# Design review: a nanobody against a bacterial DUF1508 protein

The target was a bacterial DUF1508 domain-containing protein, possibly just one domain of it.

Target sequence: MGKFVITKRSNGEFQFNLKAGNGQTILASEGYSAKSSCESGIESVRKNAQDESKFEKKTSSNGKFHFNLKATNGQIIGTSEMYESTSTRDNGIESVQKNAPDATVEDQS

Starting nanobody: QLQLVESGGGLVQAGGSMRLSCAASRNIYKYYVGWHRQAPGKQRELVAKIFDEGTRYADSVKGRFTISRDNTKNTVYLQMNSLKVEDTAVYYCAAYDLMALDDYWGQGTQVTVSS

Computed backbone of the complex, before any changes:
């Protein structure tokens, strides 16, 4: 199944990526100053990914497609890569919904 | 690779304003971008960051500094108002590819705030 991977970035912040079973990164968080905040972000993704209304579909000015996952308070808790089509973007949303609830956590920080 | 060039630094009197620019060598739509600063003898600290449409600021600069992005020019700005002597530092722009885990840093621009 999928997994969340926590890393420490060059600015000292903690960041998680959700990976699908094939190893592809399907959602990335912002940086967090504390690891506990990063872990809370992971739990927020698990819960909110089950609610399709929490996914914000976007089209960038260059015509590419992506999505954000939002918490109940409207804060963006994860963002996708850029997709060439709405179909592949929507498949990415489905992948996050499938992988997030039960994904394990791998702390590489 | 992505290259970042900071500009806009210099000498300014306390209470003044200054705008820094971080020009990227290619589009930065997918990057999380931040401004950091390092004063002499101190550790580098995050000043402001922009993630998609969201911004966050260090407590020491809230209400005085504003980060913004112009994707048509591949440029991120830091507007600094009500400058204080303690804002004196080298300011660095950094871009983070959150998906590929690649980090890119500029060479920095000096900001000196005189009393």
């Amino acid at each position: 199944m999928g997994k969340f991977v926590i890393t420490k970035r060059s600015n000292g912040e903690f960041q998680f990526n959700l990976k699908a079973g094939n190893g592809q990164t399907i959602l990335a968080s912002e940086g967090y100053s504390a690891k506990s905040s990063c872990e809370s972000g992971i739990e927020s993704v698990r819960k909110n990914a089950q609610d399709e209304s929490k996914f914000e579909k976007k089209t960038s000015s260059n015509g590419k497609f992506h999505f954000n996952l939002k918490a109940t308070n409207g804060q963006i808790i994860g963002t996708s890569e850029m997709y060439e089509s709405t179909s592949t973007r929507d498949n990415g949303i489905e992948s996050v919904q499938k992988n997030a609830p039960d994904a394990t956590v791998e702390d590489q920080s | 690779q992505l290259q970042l060039v900071e500009s806009g630094g210099g000498l300014v009197q306390a209470g003044g304003s200054m705008r820094l620019s971080c020009a990227a060598s290619r589009n930065i739509y997918k990057y999380y971008v931040g401004w950091h600063r390092q004063a002499p003898g101190k550790q580098r600290e995050l000043v402001a960051k922009i993630f998609d449409e969201g911004t966050r600021y260090a407590d020491s600069v809230k209400g005085r500094f504003t980060i913004s992005r112009d994707n048509t020019k591949n440029t991120v700005y830091l507007q600094m108002n009500s400058l204080k002597v303690e804002d004196t530092a080298v300011y660095y722009c950094a871009a983070y590819d959150l998906m590929a885990l690649d980090d890119y840093w500029g060479q920095g621009t000096q900001v000196t705030v005189s009393s």

The site spanned strands and loops of the target, including a polar stretch at R9, S10 and N11, a surface around A28 and T79 to M82, and the region from E56 to N68. Residues are numbered sequentially along each chain, with no antibody scheme, and belong to the binder unless marked as the target's. Every structure and outcome here was computed, and no affinity was measured.

## 1. D97H

D97H, in CDR3, was predicted to bind better than the starting design and became the incumbent. Both residues hydrogen-bonded to target R9 through their backbone, so that contact did not explain the gain. Elsewhere, Y32 gained contacts with target E30 and G31, and F51 with target G78, suggesting that the interface had resettled.

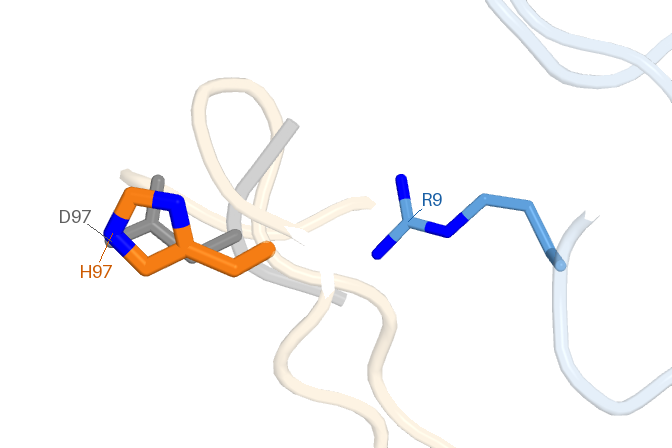
D97H beside target R9, with the old side chain in gray, the new one in orange and the target in blue. In every panel, a dashed line is a polar contact in that particular model; some don't hold up in repeat predictions, and the text doesn't count them.

## 2. K30Y/A100S

With K30Y/A100S, predicted binding improved, and both edits were kept. In CDR1, K30 had lacked a stable partner, whereas Y30 lay against target T79 and M82 and hydrogen-bonded to the backbone of target S80 and E81. In CDR3, S100 simply retained alanine's backbone bond to target R9. Tyrosine, offering both a ring and a hydroxyl, was the likelier contributor, though it was not tested alone.

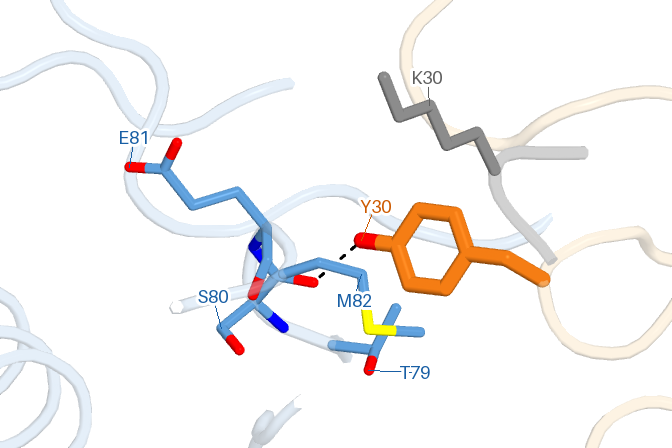
K30Y with target T79, S80, E81 and M82.

## 3. L98V/D103E

The CDR3 pair L98V/D103E was predicted to be neutral, so the incumbent stayed. Valine preserved leucine's backbone bond to target Q15 and its packing against target T79. E103 still bonded to target S10 but lost aspartate's salt bridge to target R9 and its contacts with target N11, at no evident net cost.

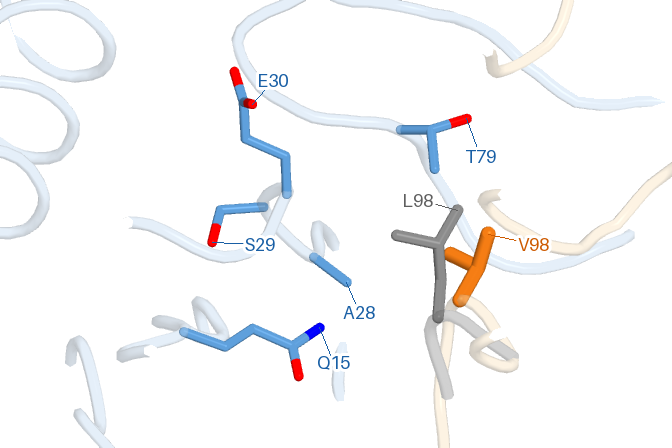
L98V among target Q15, A28, S29, E30 and T79.

## 4. Y29R/F51W

Y29R/F51W was predicted to bind far worse. In CDR1, Y29 had rested against target S60, H66 and M82, hydrogen-bonding to the histidine; arginine reached only the methionine. In CDR2, W51 touched more of the target than phenylalanine had, including target I76 to T79. Lost tyrosine contacts, tryptophan's bulk or both may have been responsible.

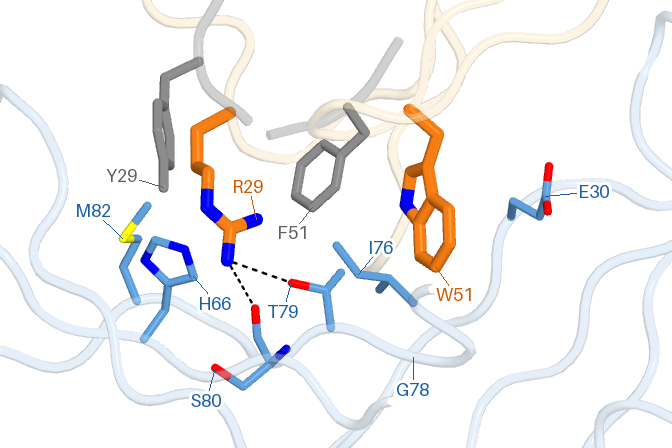
Y29R and F51W near target E30, H66, I76, T79 and M82.

## 5. D52S/R56T

Predicted binding fell sharply with D52S/R56T in CDR2. D52 had formed a salt bridge with target K58 and a hydrogen bond with target N68, while serine only grazed target I76. T56 lost arginine's salt bridge to target E30. Removing a negative charge near target E56 apparently did not make up for these losses.

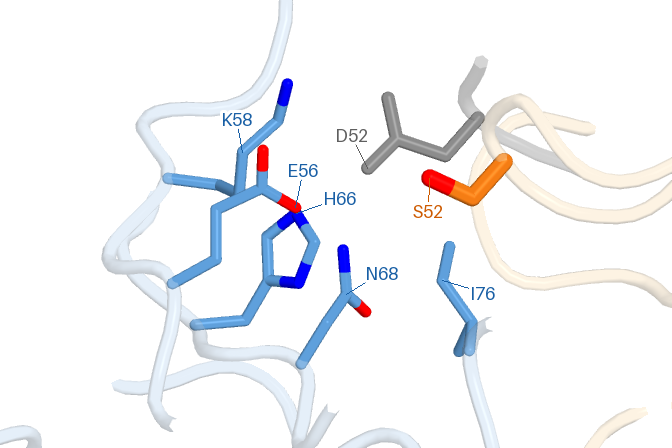
D52S with target E56, K58, N68 and I76.

## 6. N27T/Y30G/M99Q

The mutant N27T/Y30G/M99Q was predicted to be very harmful. In CDR1, T27 lost the hydrogen bond to target S61, and glycine replaced none of Y30's contacts. In CDR3, M99 had nestled against target T25, A28, S80 and E81, but the more polar glutamine met only the last. Any of these losses could have contributed.

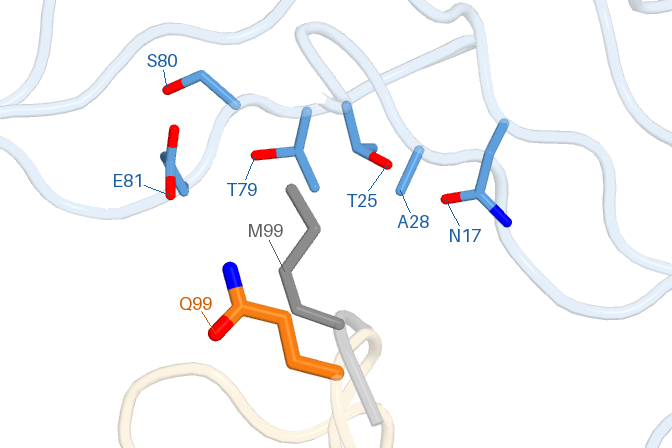
M99Q beside target T25, A28, S80 and E81.

## 7. Y30F/M99V

Y30F/M99V reduced predicted binding. Phenylalanine still lay against target S80 to M82 but, lacking a hydroxyl, made no hydrogen bonds to their backbone. V99 had no lasting contact, probably because a short, branched side chain could not match methionine's reach. The two effects were not separated.

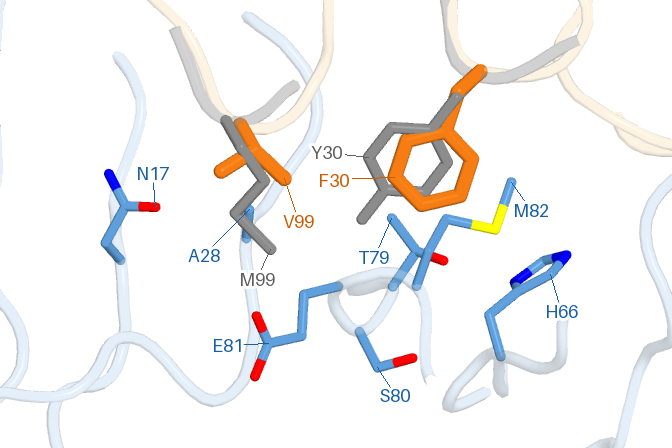
Y30F and M99V with target A28 and T79 to M82.

## 8. D103N

On its own, D103N was predicted to be strongly deleterious. Asparagine hydrogen-bonded to target R9 and S10, but the salt bridge to that arginine and the contacts with target N11 disappeared. Glutamate had been tolerated in mutant 3 without the bridge, so negative charge in this area may have mattered more than one particular ion pair.

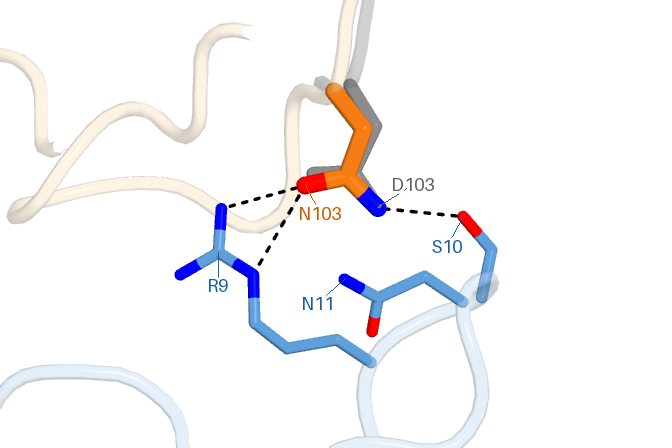
D103N facing target R9, S10 and N11.

## 9. L98I/L101N/D102K

L98I/L101N/D102K was predicted to be beneficial, and all three CDR3 edits entered the incumbent. Isoleucine kept leucine's contacts and added packing against target A28 and S29, perhaps because its branching suited that surface. N101, like leucine, only brushed target R9 and S10, and K102 lost a backbone bond to target R9. The added packing was a plausible but unisolated cause.

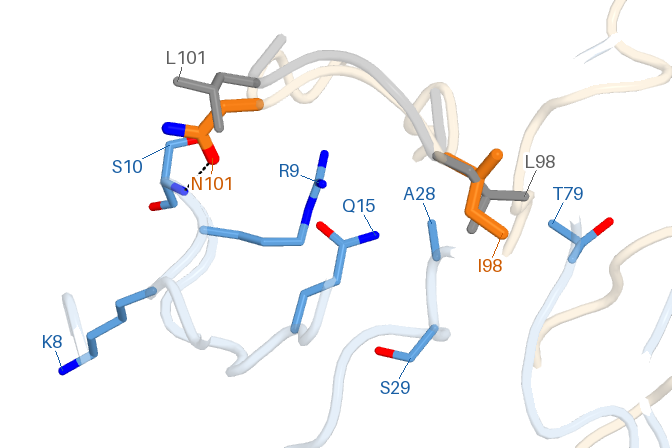
L98I and L101N near target R9, S10, A28, S29 and T79.

## 10. I98Q/D103Y

Predicted binding was greatly reduced by I98Q/D103Y. Glutamine retained much of isoleucine's packing and added a hydrogen bond to the backbone of target A28. Y103 leaned on target R9 and bonded to target N11 and E13, but could form no salt bridge. The result fitted a need for negative charge at 103, although a polar residue at 98 may also have hurt.

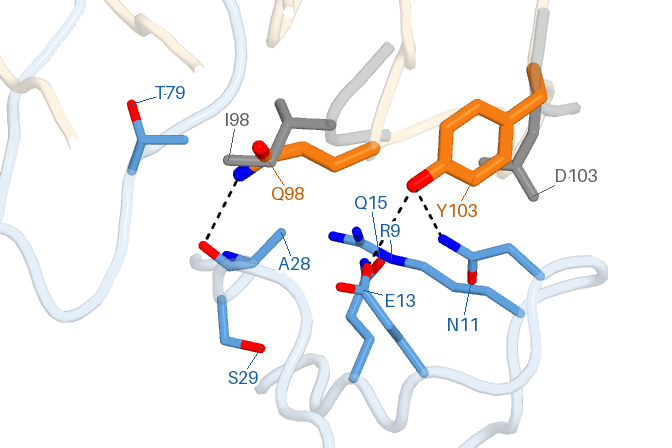
I98Q and D103Y with target R9, N11, E13, Q15 and A28.

## 11. R56N/Y96S

R56N/Y96S was predicted to bind better and replaced the incumbent. In CDR3, serine traded tyrosine's contacts with target R9 and G31 for a hydrogen bond to target N11. H97 and N101 gained contacts with target R9, as though the smaller residue let the loop settle. N56 gave up the salt bridge to target E30, which suggested that the bridge was dispensable and cast suspicion on D52S in mutant 5.

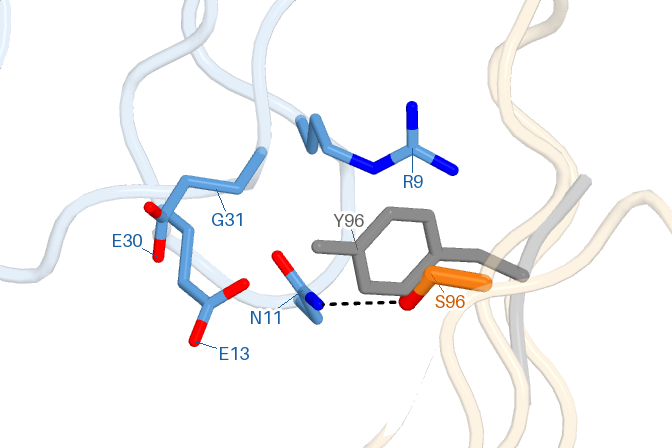
Y96S among target R9, N11, E13, E30 and G31.

## 12. Y30F/S96D/K102E

For Y30F/S96D/K102E, predicted binding was much weaker. F30 again lacked the bond to the backbone of target S80. D96 still bonded to target N11 but brought a negative charge near target E13, and E102 lost the backbone bond that K102 now made to target R9. Repulsion and missing hydrogen bonds may both have counted.

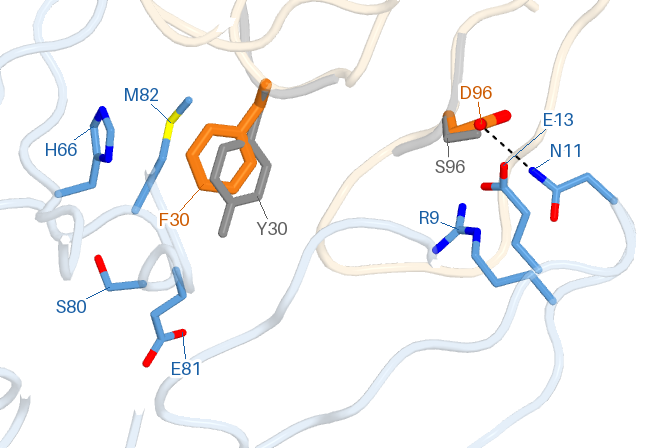
Y30F and S96D near target N11, E13, H66 and S80 to M82.

## 13. Y29K/Y30R/F51Y

Y29K/Y30R/F51Y was predicted to bind far worse. The original aromatic residues had together covered target S60, H66, T79, E81 and M82, a surface that flexible, charged side chains might fit poorly. The mutant could not be placed reliably on the target, so there were no new contacts to interpret.

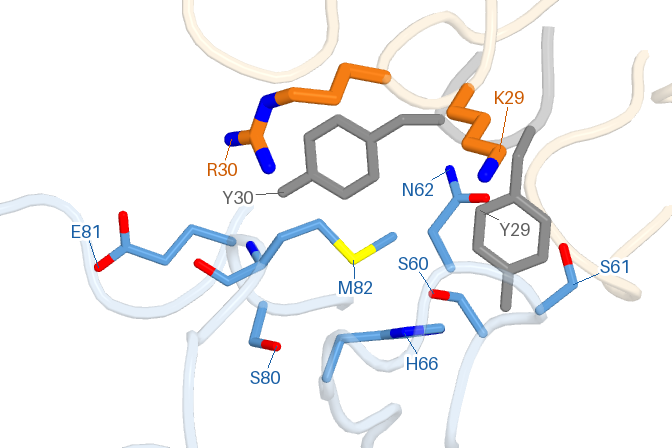
Y29K and Y30R with target S60, H66, E81 and M82.

## 14. M99F/N101D

M99F/N101D was predicted to be harmful. Compared with methionine, phenylalanine lost target T25 and gained target T79, while I98 lost its own contact with that residue. D101 kept asparagine's hydrogen bonds to target S10. The rigid ring may have disturbed neighbouring packing, but the contacts gave no clear explanation.

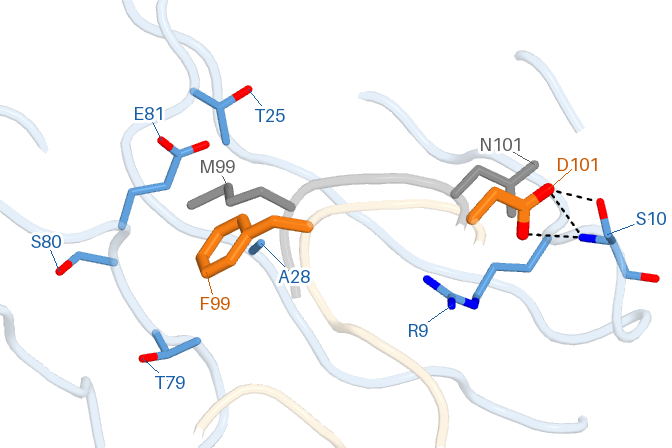
M99F and N101D beside target R9, S10, T25, A28 and T79.

## 15. F51A

The single edit F51A greatly reduced predicted binding. Phenylalanine had sat against target H66 and T79, and with only a methyl group there, no dependable binding arrangement emerged. The ring's hydrophobic bulk appeared to be an important support for the interface.

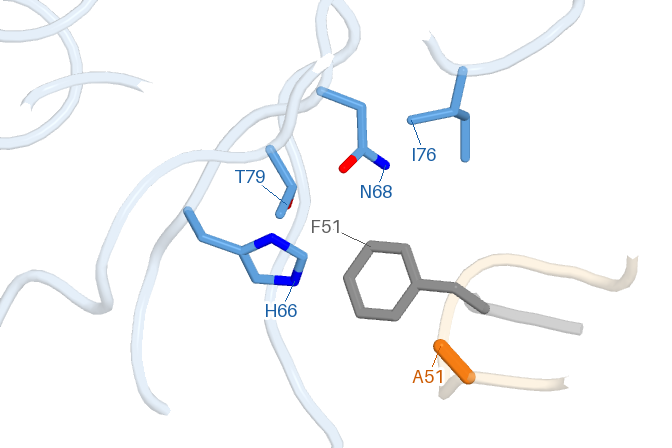
F51A with target H66, N68, I76 and T79.

## 16. Y29A/S96G/N101D

Together, Y29A/S96G/N101D were predicted to be highly deleterious. Alanine lost tyrosine's hold on target S60, H66 and M82, glycine lost the hydrogen bond to target N11, and D101 only skimmed target R9 and S10. Contacts thinned in both CDR1 and CDR3, so no one edit could be blamed.

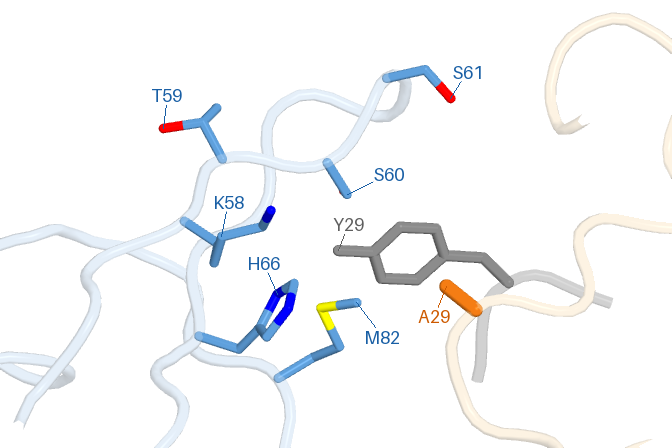
Y29A near target S60, S61, H66 and M82.

## 17. S96T

S96T was predicted to bind far worse, and the incumbent stood. Serine had hydrogen-bonded to target N11; threonine also carries a hydroxyl, yet its complex could not be modelled with confidence. Size alone was an unlikely cause, since tyrosine had occupied this position earlier. Branching next to the backbone may have disturbed CDR3.

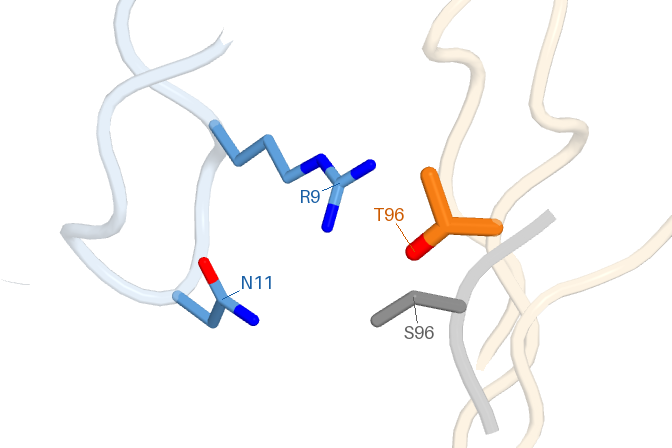
S96T beside target R9 and N11.

## The resulting design

Mutant 11 was the best design overall. It carried K30Y/R56N/Y96S/D97H/L98I/A100S/L101N/D102K and was predicted to bind far better than the starting nanobody, with a confidently modelled interface.

Final sequence: QLQLVESGGGLVQAGGSMRLSCAASRNIYYYYVGWHRQAPGKQRELVAKIFDEGTNYADSVKGRFTISRDNTKNTVYLQMNSLKVEDTAVYYCAASHIMSNKDYWGQGTQVTVSS

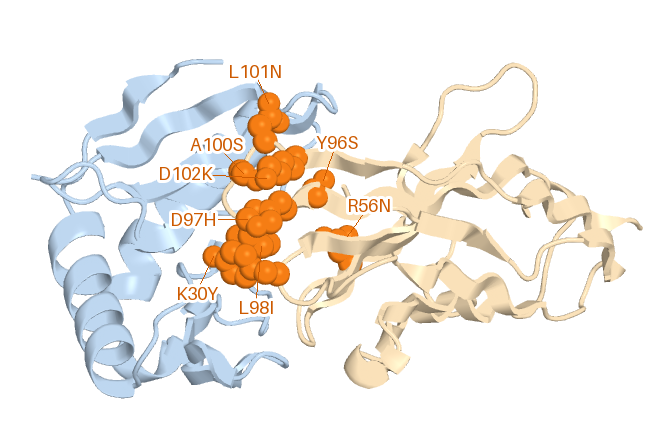
The whole final complex, with the target in pale blue, the binder in pale orange and side chains that differ from the start as orange spheres.

## What this target wants from a binder

The predictions favored aromatic packing across target H66 and T79 to M82. F51 had the most direct support, from a single edit. Mutants with combined edits pointed to tyrosines at 29 and 30, which added hydrogen bonds to their packing. Nearby, the preferred residues were aliphatic at 98, a flexible methionine at 99, and aspartate at 52, facing target K58 and N68.

Against target R9 to N11, the predictions favored a negative charge at 103 and serine at 96, supported by hydrogen bonds from the CDR3 backbone. Histidine was preferred to aspartate at 97, for reasons the contacts left unclear, and position 56 did not need its salt bridge.

The clearest edits to avoid were F51A, D103N and S96T, each predicted to be very harmful alone. Combined edits also argued, less directly, against replacing Y29, Y30, D52 or M99, enlarging F51, or placing an acid at 96 near target E13.